Edits to a minibinder against a YlxR family protein

The target is a YlxR family protein from Glycomycetaceae.

Target sequence: MKQTKGAARVRSPREEVDLPVVRNARPIRTCAGCRKRTTADRLLRIVADPTSRTGGEPVRLLPDPKRRLSGRGVHVHRSGQCLELALRKRALGRALRVEGKVDAGAVRTFFDSEA

Starting binder sequence: MLLEKAEYLFSKAKTRKDYAKVGKILIKEAKKEGNQMRYNDLKDGYYDFKDMPNLTQEEYRNYVLAVLQ

The two are predicted to dock like this:
Amino acid sequence: MKQTKGAARVRSPREEVDLPVVRNARPIRTCAGCRKRTTADRLLRIVADPTSRTGGEPVRLLPDPKRRLSGRGVHVHRSGQCLELALRKRALGRALRVEGKVDAGAVRTFFDSEA
Amino acid sequence: MLLEKAEYLFSKAKTRKDYAKVGKILIKEAKKEGNQMRYNDLKDGYYDFKDMPNLTQEEYRNYVLAVLQ
């Protein structure tokens, strides 16, 4: 009998990895700015505005706090610090498959309205 | 219902490729349900799993099950 249950507990010095899934667990995602993992509800989903992909102009980023906008999404902590870090690293454009520059103005405005 | 289906499919999956296939199946099911938030959450997690080799099969499974709760 070589099911995964016994081996998982004995194999790893990090036994917490093998613990049962906690009931009502929230999904975990990675912030594109600081790269730390946290629950998805602590992050802002950001998408590229498809109507701004006309070439030659920066692609507009849209805040998606309810995670309902279509397309690829990338997530950052709801802080200007993580947003600007992600922009400096070009992490938002890469994750959203944008060639060229992005325009984060709408996301900055969203954070200002929450502050 | 979709949670139970996910648990069953992941129990049959062995390789990273199998886990990705399970993810694609669940994304299609979520699209049929019309739940845009769930659909987006599953898609974003799937791309993370495909793009981030250090995201383990167990971590991906736990993510998907949490989305489907």
């Amino acid at each position: 009998m070589k099911q995964t249950k016994g081996a998982a507990r004995v194999r790893s010095p990090r036994e917490e990895v093998d613990l049962p899934v906690v009931r009502n667990a929230r999904p975990i995602r990675t912030c594109a700015g600081c790269r730390k993992r946290t629950t998805a509800d602590r992050l802002l989903r950001i998408v590229a505005d498809p109507t701004s992909r006309t070439g030659g102009e920066p692609v507009r980023l849209l805040p998606d706090p309810k995670r309902r906008l279509s397309g690829r999404g990338v997530h950052v902590h709801r802080s200007g610090q993580c947003l600007e870090l992600a922009l400096r690293k070009r992490a938002l454009g890469r994750a959203l498959r944008v060639e060229g520059k992005v325009d984060a103005g709408a996301v900055r405005t969203f954070f200002d309205s929450e502050a | 219902m979709l949670l139970e289906k996910a648990e069953y499919l992941f129990s049959k999956a062995k390789t990273r490729k199998d886990y990705a296939k399970v993810g694609k199946i669940l994304i299609k099911e979520a699209k049929k349900e019309g739940n845009q938030m769930r659909y987006n959450d599953l898609k974003d997690g799937y791309y993370d799993f495909k793009d981030m080799p250090n995201l383990t099969q167990e971590e991906y499974r736990n993510y998907v099950l949490a989305v489907l709760q």

All structures and effects on binding described here come from a computer model's assessment of the interface, and none has been measured.

Step 1 changes binder glutamine 36 to asparagine. Gln36, in the third helix, rests against target Arg68. The variant is expected to be a weaker binder than the starting design, which remains the running best. Asn36 still meets Arg68, and binder Gln69 gains a contact with target Arg23. The shorter side chain may fit Arg68 less well, but the contacts show no clear cause.

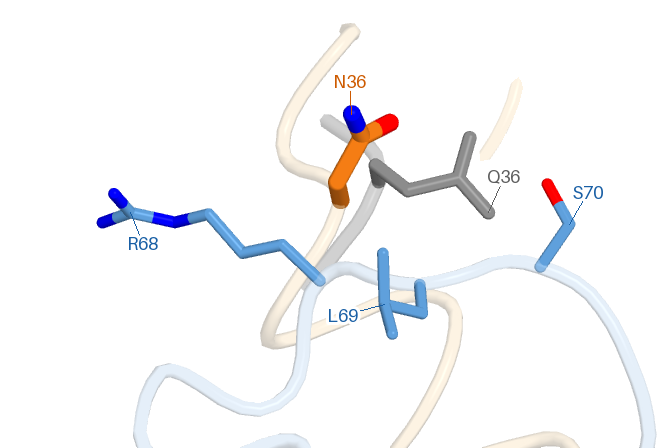
Glutamine 36 to asparagine beside target Arg68, Leu69 and Ser70, with the old side chain gray, the new one orange and target residues blue. Each close-up shows one of several predicted models, with close polar atoms joined by dashes; the text follows the consensus of the predictions, so the two can differ.

Step 2 combines glutamine 36 to glutamate, tyrosine 47 to phenylalanine, aspartate 48 to glutamate and leucine 55 to phenylalanine. In the target, Gln36 touches Arg68, Tyr47 lies against Arg72, Asp48 forms a salt bridge with Arg29, and Leu55 grazes Arg37. The set is predicted to be damaging and is dropped. The first three positions keep their partners, but Phe55 has no lasting contact. Binder Glu59 also loses its salt bridge to target Arg37, and binder Tyr63 its hydrogen bond to target Arg29. These losses may explain the decline, though no single edit can be blamed.

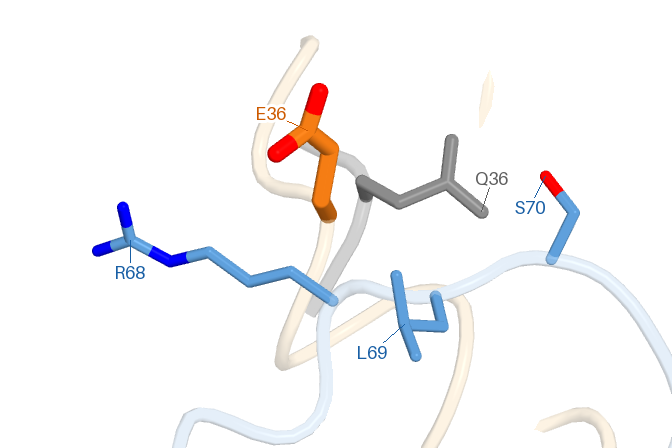
Glutamine 36 to glutamate, with target Arg68, Leu69 and Ser70.

Step 3 changes asparagine 40 to methionine, tyrosine 47 to glutamate, aspartate 48 to proline and methionine 52 to phenylalanine. Asn40 sits against target Arg45 and hydrogen bonds to the backbone of target Arg67 and Leu69. Tyr47 and Asp48 engage target Arg72 and Arg29, while Met52 brushes target Arg35. By the model, this variant is far less likely to bind, and it is discarded. It cannot be placed reliably on the target. Methionine cannot make the side-chain hydrogen bonds of Asn40, and proline tends to break a helix, so either could contribute.

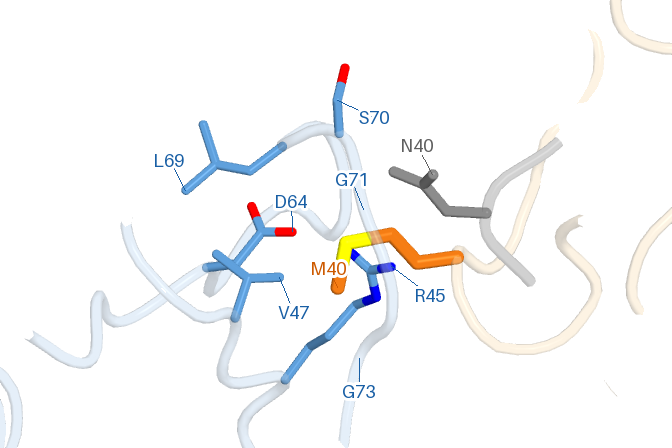
Asparagine 40 to methionine, laid onto the earlier design's pose, near target Arg45, Asp64 and Leu69.

Step 4 pairs aspartate 51 to glycine with arginine 61 to alanine. The old residues only skim the target, at Arg97 and Val21 respectively. The pair is predicted to be tolerated, with no clear gain, so the running best stands. Neither new residue stays in contact with the target, and there was probably little to lose.

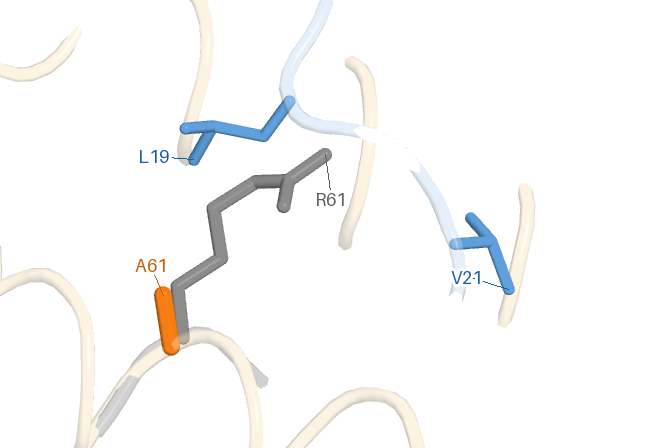
Arginine 61 to alanine, with target Leu19 and Val21.

Step 5 changes tyrosine 47 to leucine, replacing the ring that lies against target Arg72. The variant is about as likely to bind, by the model, and is not adopted. Leu47 packs against the same arginine, which suggests that this contact does not need an aromatic ring.

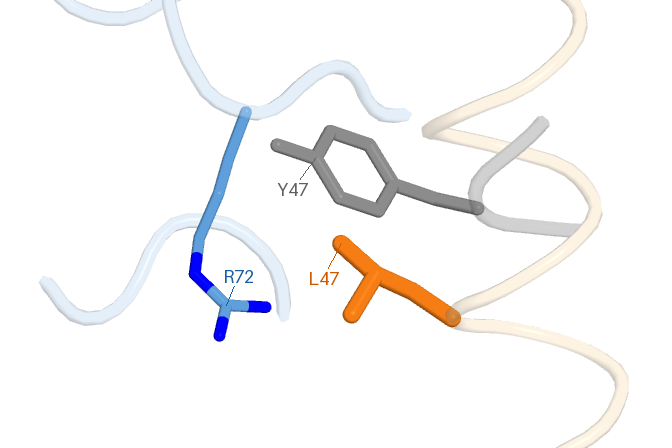
Tyrosine 47 to leucine, with target Arg72.

Step 6 introduces glutamine 36 to threonine, asparagine 40 to valine, aspartate 51 to tyrosine and glutamine 69 to leucine. Gln36 and Asn40 hold the target loop from Arg67 to Leu69, Asp51 grazes target Arg97, and Gln69 hydrogen bonds to the backbone of target Asn24. A much weaker binder is expected, and the edits are rejected. The model finds no dependable arrangement for the complex. The loss of Asn40 is shared with step 3, making it a suspect, although the other edits may also matter.

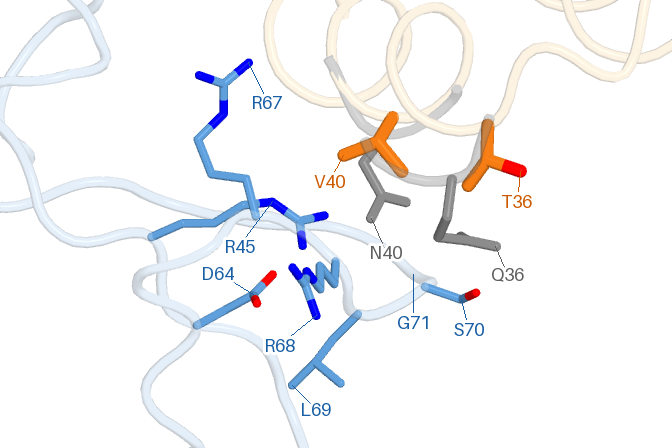
Asparagine 40 to valine and glutamine 36 to threonine, near target Arg45, Arg67, Arg68 and Leu69.

Step 7 makes one edit, asparagine 40 to lysine, at the residue that touches target Arg45 and bonds to the backbone of target Arg67 and Leu69. It is predicted to be severely damaging, and Asn40 stays. Again the binder has no reliable placement. Lysine brings a positive charge near arginines, but the uncharged methionine and valine also appeared in poorly placed variants. The likely common cause is the loss of a compact amide suited to bonding with the loop's backbone.

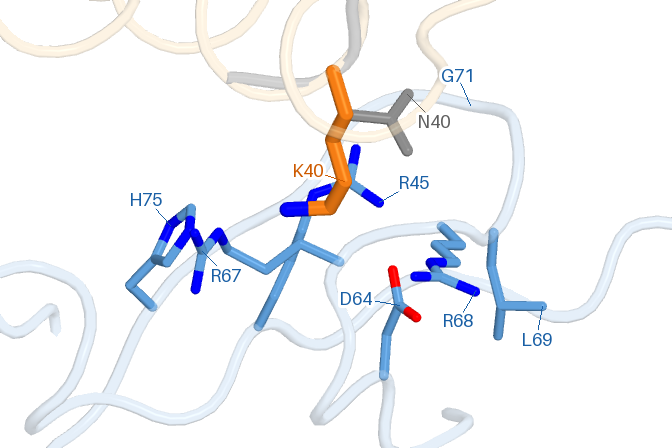
Asparagine 40 to lysine, laid onto the earlier design's pose, near target Arg45, Arg67 and Leu69.

Step 8 combines methionine 52 to glutamine with arginine 61 to lysine. Met52, in a binder loop, lightly touches target Arg35, and Arg61 just reaches target Val21. The result is expected to be a stronger binder and becomes the running best. Gln52 brushes target Thr30 and Arg35, while Lys61 has no persistent partner. An amide may suit this polar patch, but such faint contacts do not explain the gain or show which edit provides it.

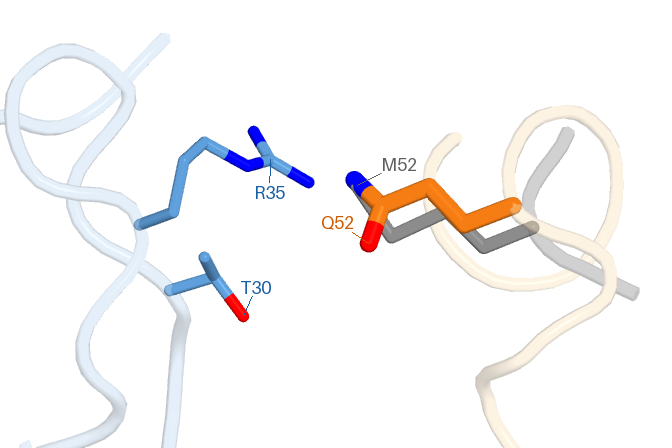
Methionine 52 to glutamine, with target Thr30 and Arg35.

Step 9 changes tyrosine 63 to aspartate in the fourth helix. Tyr63 covers target Pro27, Ile28 and Arg29 and hydrogen bonds to Arg29. The edit is predicted to be advantageous and joins the running best. Asp63 still touches Pro27, bonds to the backbone of Ile28 and forms a salt bridge with Arg29. Nearby, binder Asp41 and Asp44 also engage target Arg29 while giving up some packing elsewhere, and binder Asp48 switches from that arginine to target Arg37. A small acid probably complements this basic strand better than a bulky ring does.

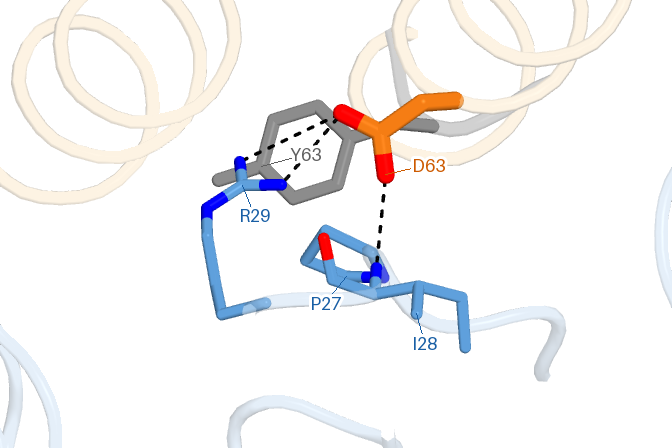
Tyrosine 63 to aspartate, with target Pro27, Ile28 and Arg29.

Step 10 tries tyrosine 47 to leucine in the new background, where Tyr47 both packs against target Arg72 and hydrogen bonds to it. The edit is predicted to be tolerated without improving the design, so it is set aside. Leu47 keeps only the packing, implying that the hydrogen bond adds little.

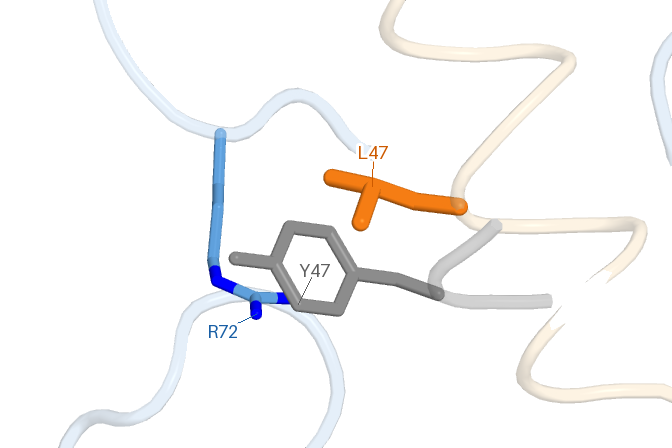
Tyrosine 47 to leucine, shown against target Arg72.

Step 11 brings together methionine 37 to glutamate, tyrosine 47 to aspartate, aspartate 48 to glutamine and leucine 55 to isoleucine. Met37 rests on target Arg67 and Tyr47 on target Arg72, while Asp48 pairs with target Arg37 and Leu55 packs against it. This variant is more likely to bind, by the model, and all four edits are carried forward.

Glu37 forms salt bridges with target Arg67 and Arg68, Asp47 forms one with target Arg72, and Ile55 stays on target Arg37. Gln48 lies against target Arg29 and Thr30, hydrogen bonding to the backbone and side chain of Thr30 and to Arg37. Binder Asp44 and Gln69 add hydrogen bonds to target His75 and the Ala25 backbone, although binder Lys43 now sits near the like charge of target Arg72. Better charge pairing and the new hydrogen bonds are plausible causes, but this step cannot separate them.

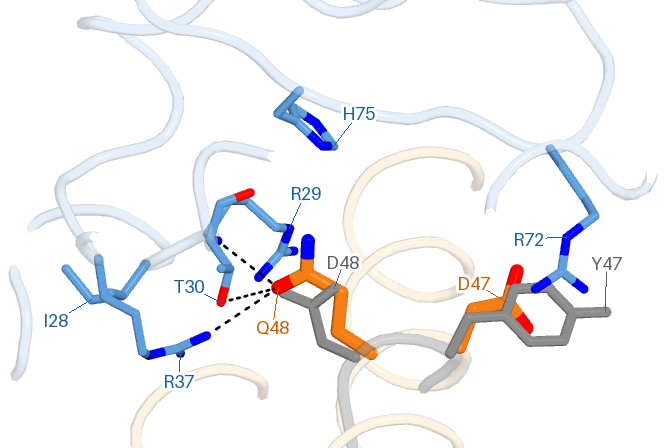
Aspartate 48 to glutamine and tyrosine 47 to aspartate, with target Arg29, Thr30, Arg37 and Arg72.

Step 12 changes glutamine 48 to aspartate and aspartate 63 to tyrosine, restoring two starting residues. Gln48 bonds to target Thr30 and Arg37, and Asp63 to target Ile28 and Arg29. The variant is expected to be a weaker binder and is not kept. Asp48 pairs with Arg29 but makes none of the glutamine's bonds to Thr30, while Tyr63 trades the salt bridge and backbone bond for its earlier contacts. Binder Asp41 and Asp44 also let go of target Arg29. This is consistent with undoing step 9, though both edits may contribute.

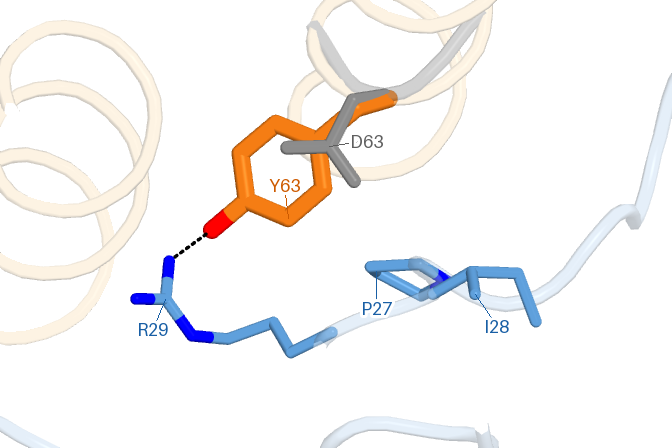
Aspartate 63 to tyrosine, with the old binder laid onto the new pose, beside target Pro27, Ile28 and Arg29.

Step 13 changes aspartate 51 to glutamine. In the running best, Asp51 forms salt bridges with target Arg72 and Arg97. The model finds the variant about equally likely to bind, and Asp51 is retained. Gln51 makes no sustained contact, so these salt bridges appear dispensable, perhaps because water competes for them.

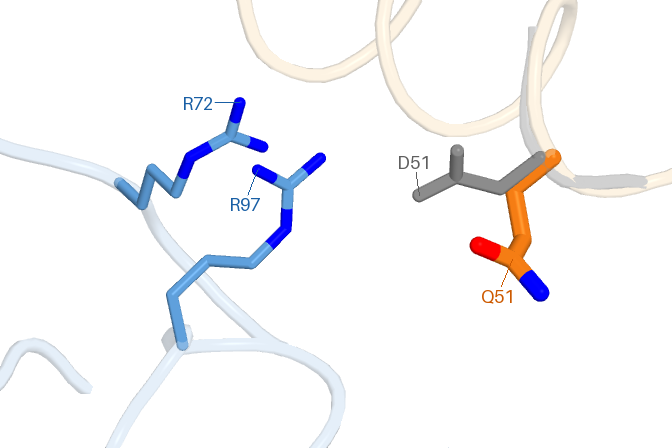
Aspartate 51 to glutamine, with target Arg72 and Arg97.

Step 14 changes glutamate 37 to arginine, reversing the charge that pairs with target Arg67 and Arg68. The edit is predicted to be tolerated, and the running best is unchanged. Binder Arg37 packs against target Arg67 despite their like charges. Packing may offset the lost attraction, and the result suggests that the salt bridges of Glu37 were not the main source of the gain in step 11.

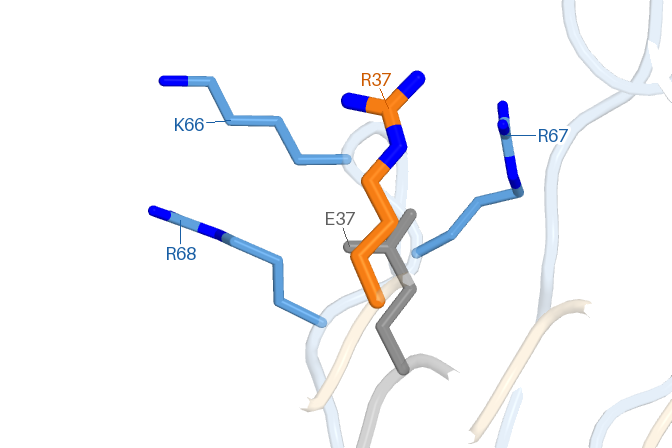
Glutamate 37 to arginine, with target Lys66, Arg67 and Arg68.

Step 15 changes glutamine 48 to isoleucine, at the residue that lies on target Arg29 and hydrogen bonds to target Thr30 and Arg37. By the model, the variant is much less likely to bind, so Gln48 remains. Ile48 only grazes Arg29. Binder Asp44 also loses its packing on that residue, and binder Glu37 its salt bridge to target Arg68. A branched, nonpolar side chain cannot replace the amide's hydrogen bonds, which probably help seat the helix against the target strand.

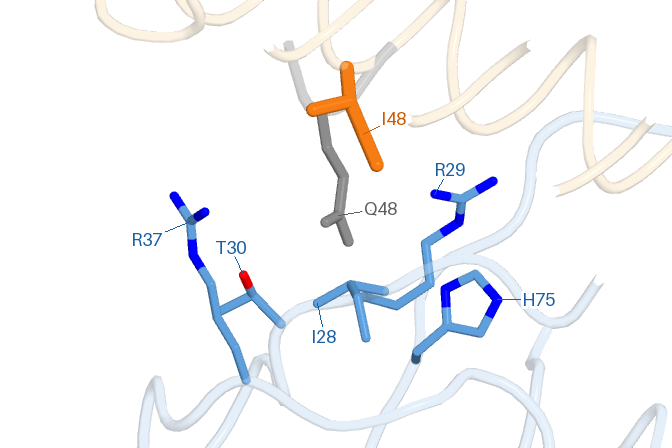
Glutamine 48 to isoleucine, with target Arg29, Thr30 and Arg37.

Step 16 changes glutamate 7 to aspartate in the first helix, where Glu7 has no regular contact with the target. The variant is expected to be neither a stronger nor a weaker binder and is not taken up. Asp7 touches target Pro20 and binder Asn62 meets target Arg23, but these peripheral contacts seem to matter little.

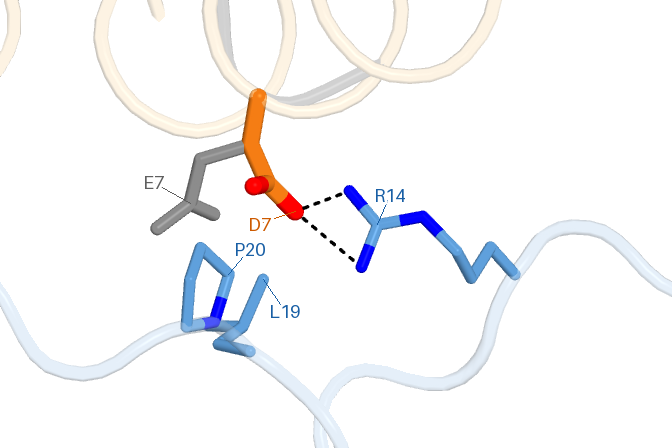
Glutamate 7 to aspartate, with the old binder laid onto the new pose, near target Arg14, Leu19 and Pro20.

Step 17 pairs glutamine 48 to asparagine with valine 67 to leucine. Gln48 engages target Arg29, Thr30 and Arg37, and Val67 rests on target Pro27. The pair is predicted to be strongly damaging and is dropped. Leu67 keeps its contact, whereas Asn48 scarcely reaches Arg29. Binder Asp44 loses contacts with target Arg29 and His75, and binder Gln52 its packing on target Thr30, although binder Glu59 gains a salt bridge to target Arg37. The shorter amide probably cannot reach Thr30, but an effect of Leu67 is not excluded.

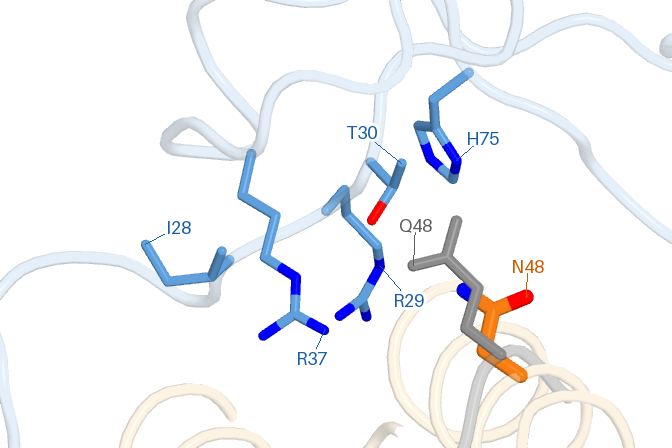
Glutamine 48 to asparagine, with target Arg29, Thr30 and Arg37.

The best design overall is the one from step 11, which also carries the edits of steps 8 and 9. It is expected to be a much stronger binder than the starting design, and its interface is modelled with confidence.

Final binder sequence: MLLEKAEYLFSKAKTRKDYAKVGKILIKEAKKEGNQERYNDLKDGYDQFKDQPNITQEEYKNDVLAVLQ

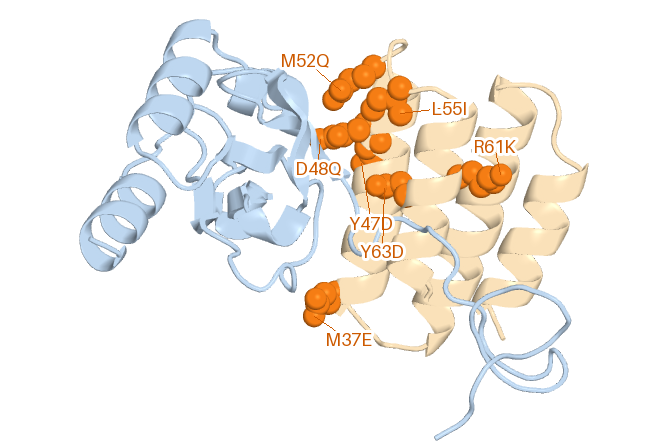
The whole final complex, with the target pale blue, the binder pale orange and side chains that differ from the start as orange spheres.

On this arginine-rich target, the predictions favor polar side chains of the right length, placed to bond with backbone as well as charged groups. The clearest preferences in the binder are asparagine at 40, for the backbone of target Arg67 and Leu69, glutamine at 48, for target Thr30 and Arg37, and aspartate at 63, for target Ile28 and Arg29. Glutamine is also preferred to asparagine at 36, beside target Arg68. Binder Asp41 and Asp44 engage target Arg29, Arg45, Arg67 and His75, and binder Ala66 and Val67 lie along target Asn24 to Pro27, but none of these was edited alone.

The predictions are more permissive at binder positions 7, 37, 47 and 51, where even removing a salt bridge can cost little. They argue against lysine at 40, isoleucine at 48 and tyrosine at 63 and, on the weaker evidence of combined edits, against nonpolar residues at 40 or a shorter side chain at 48.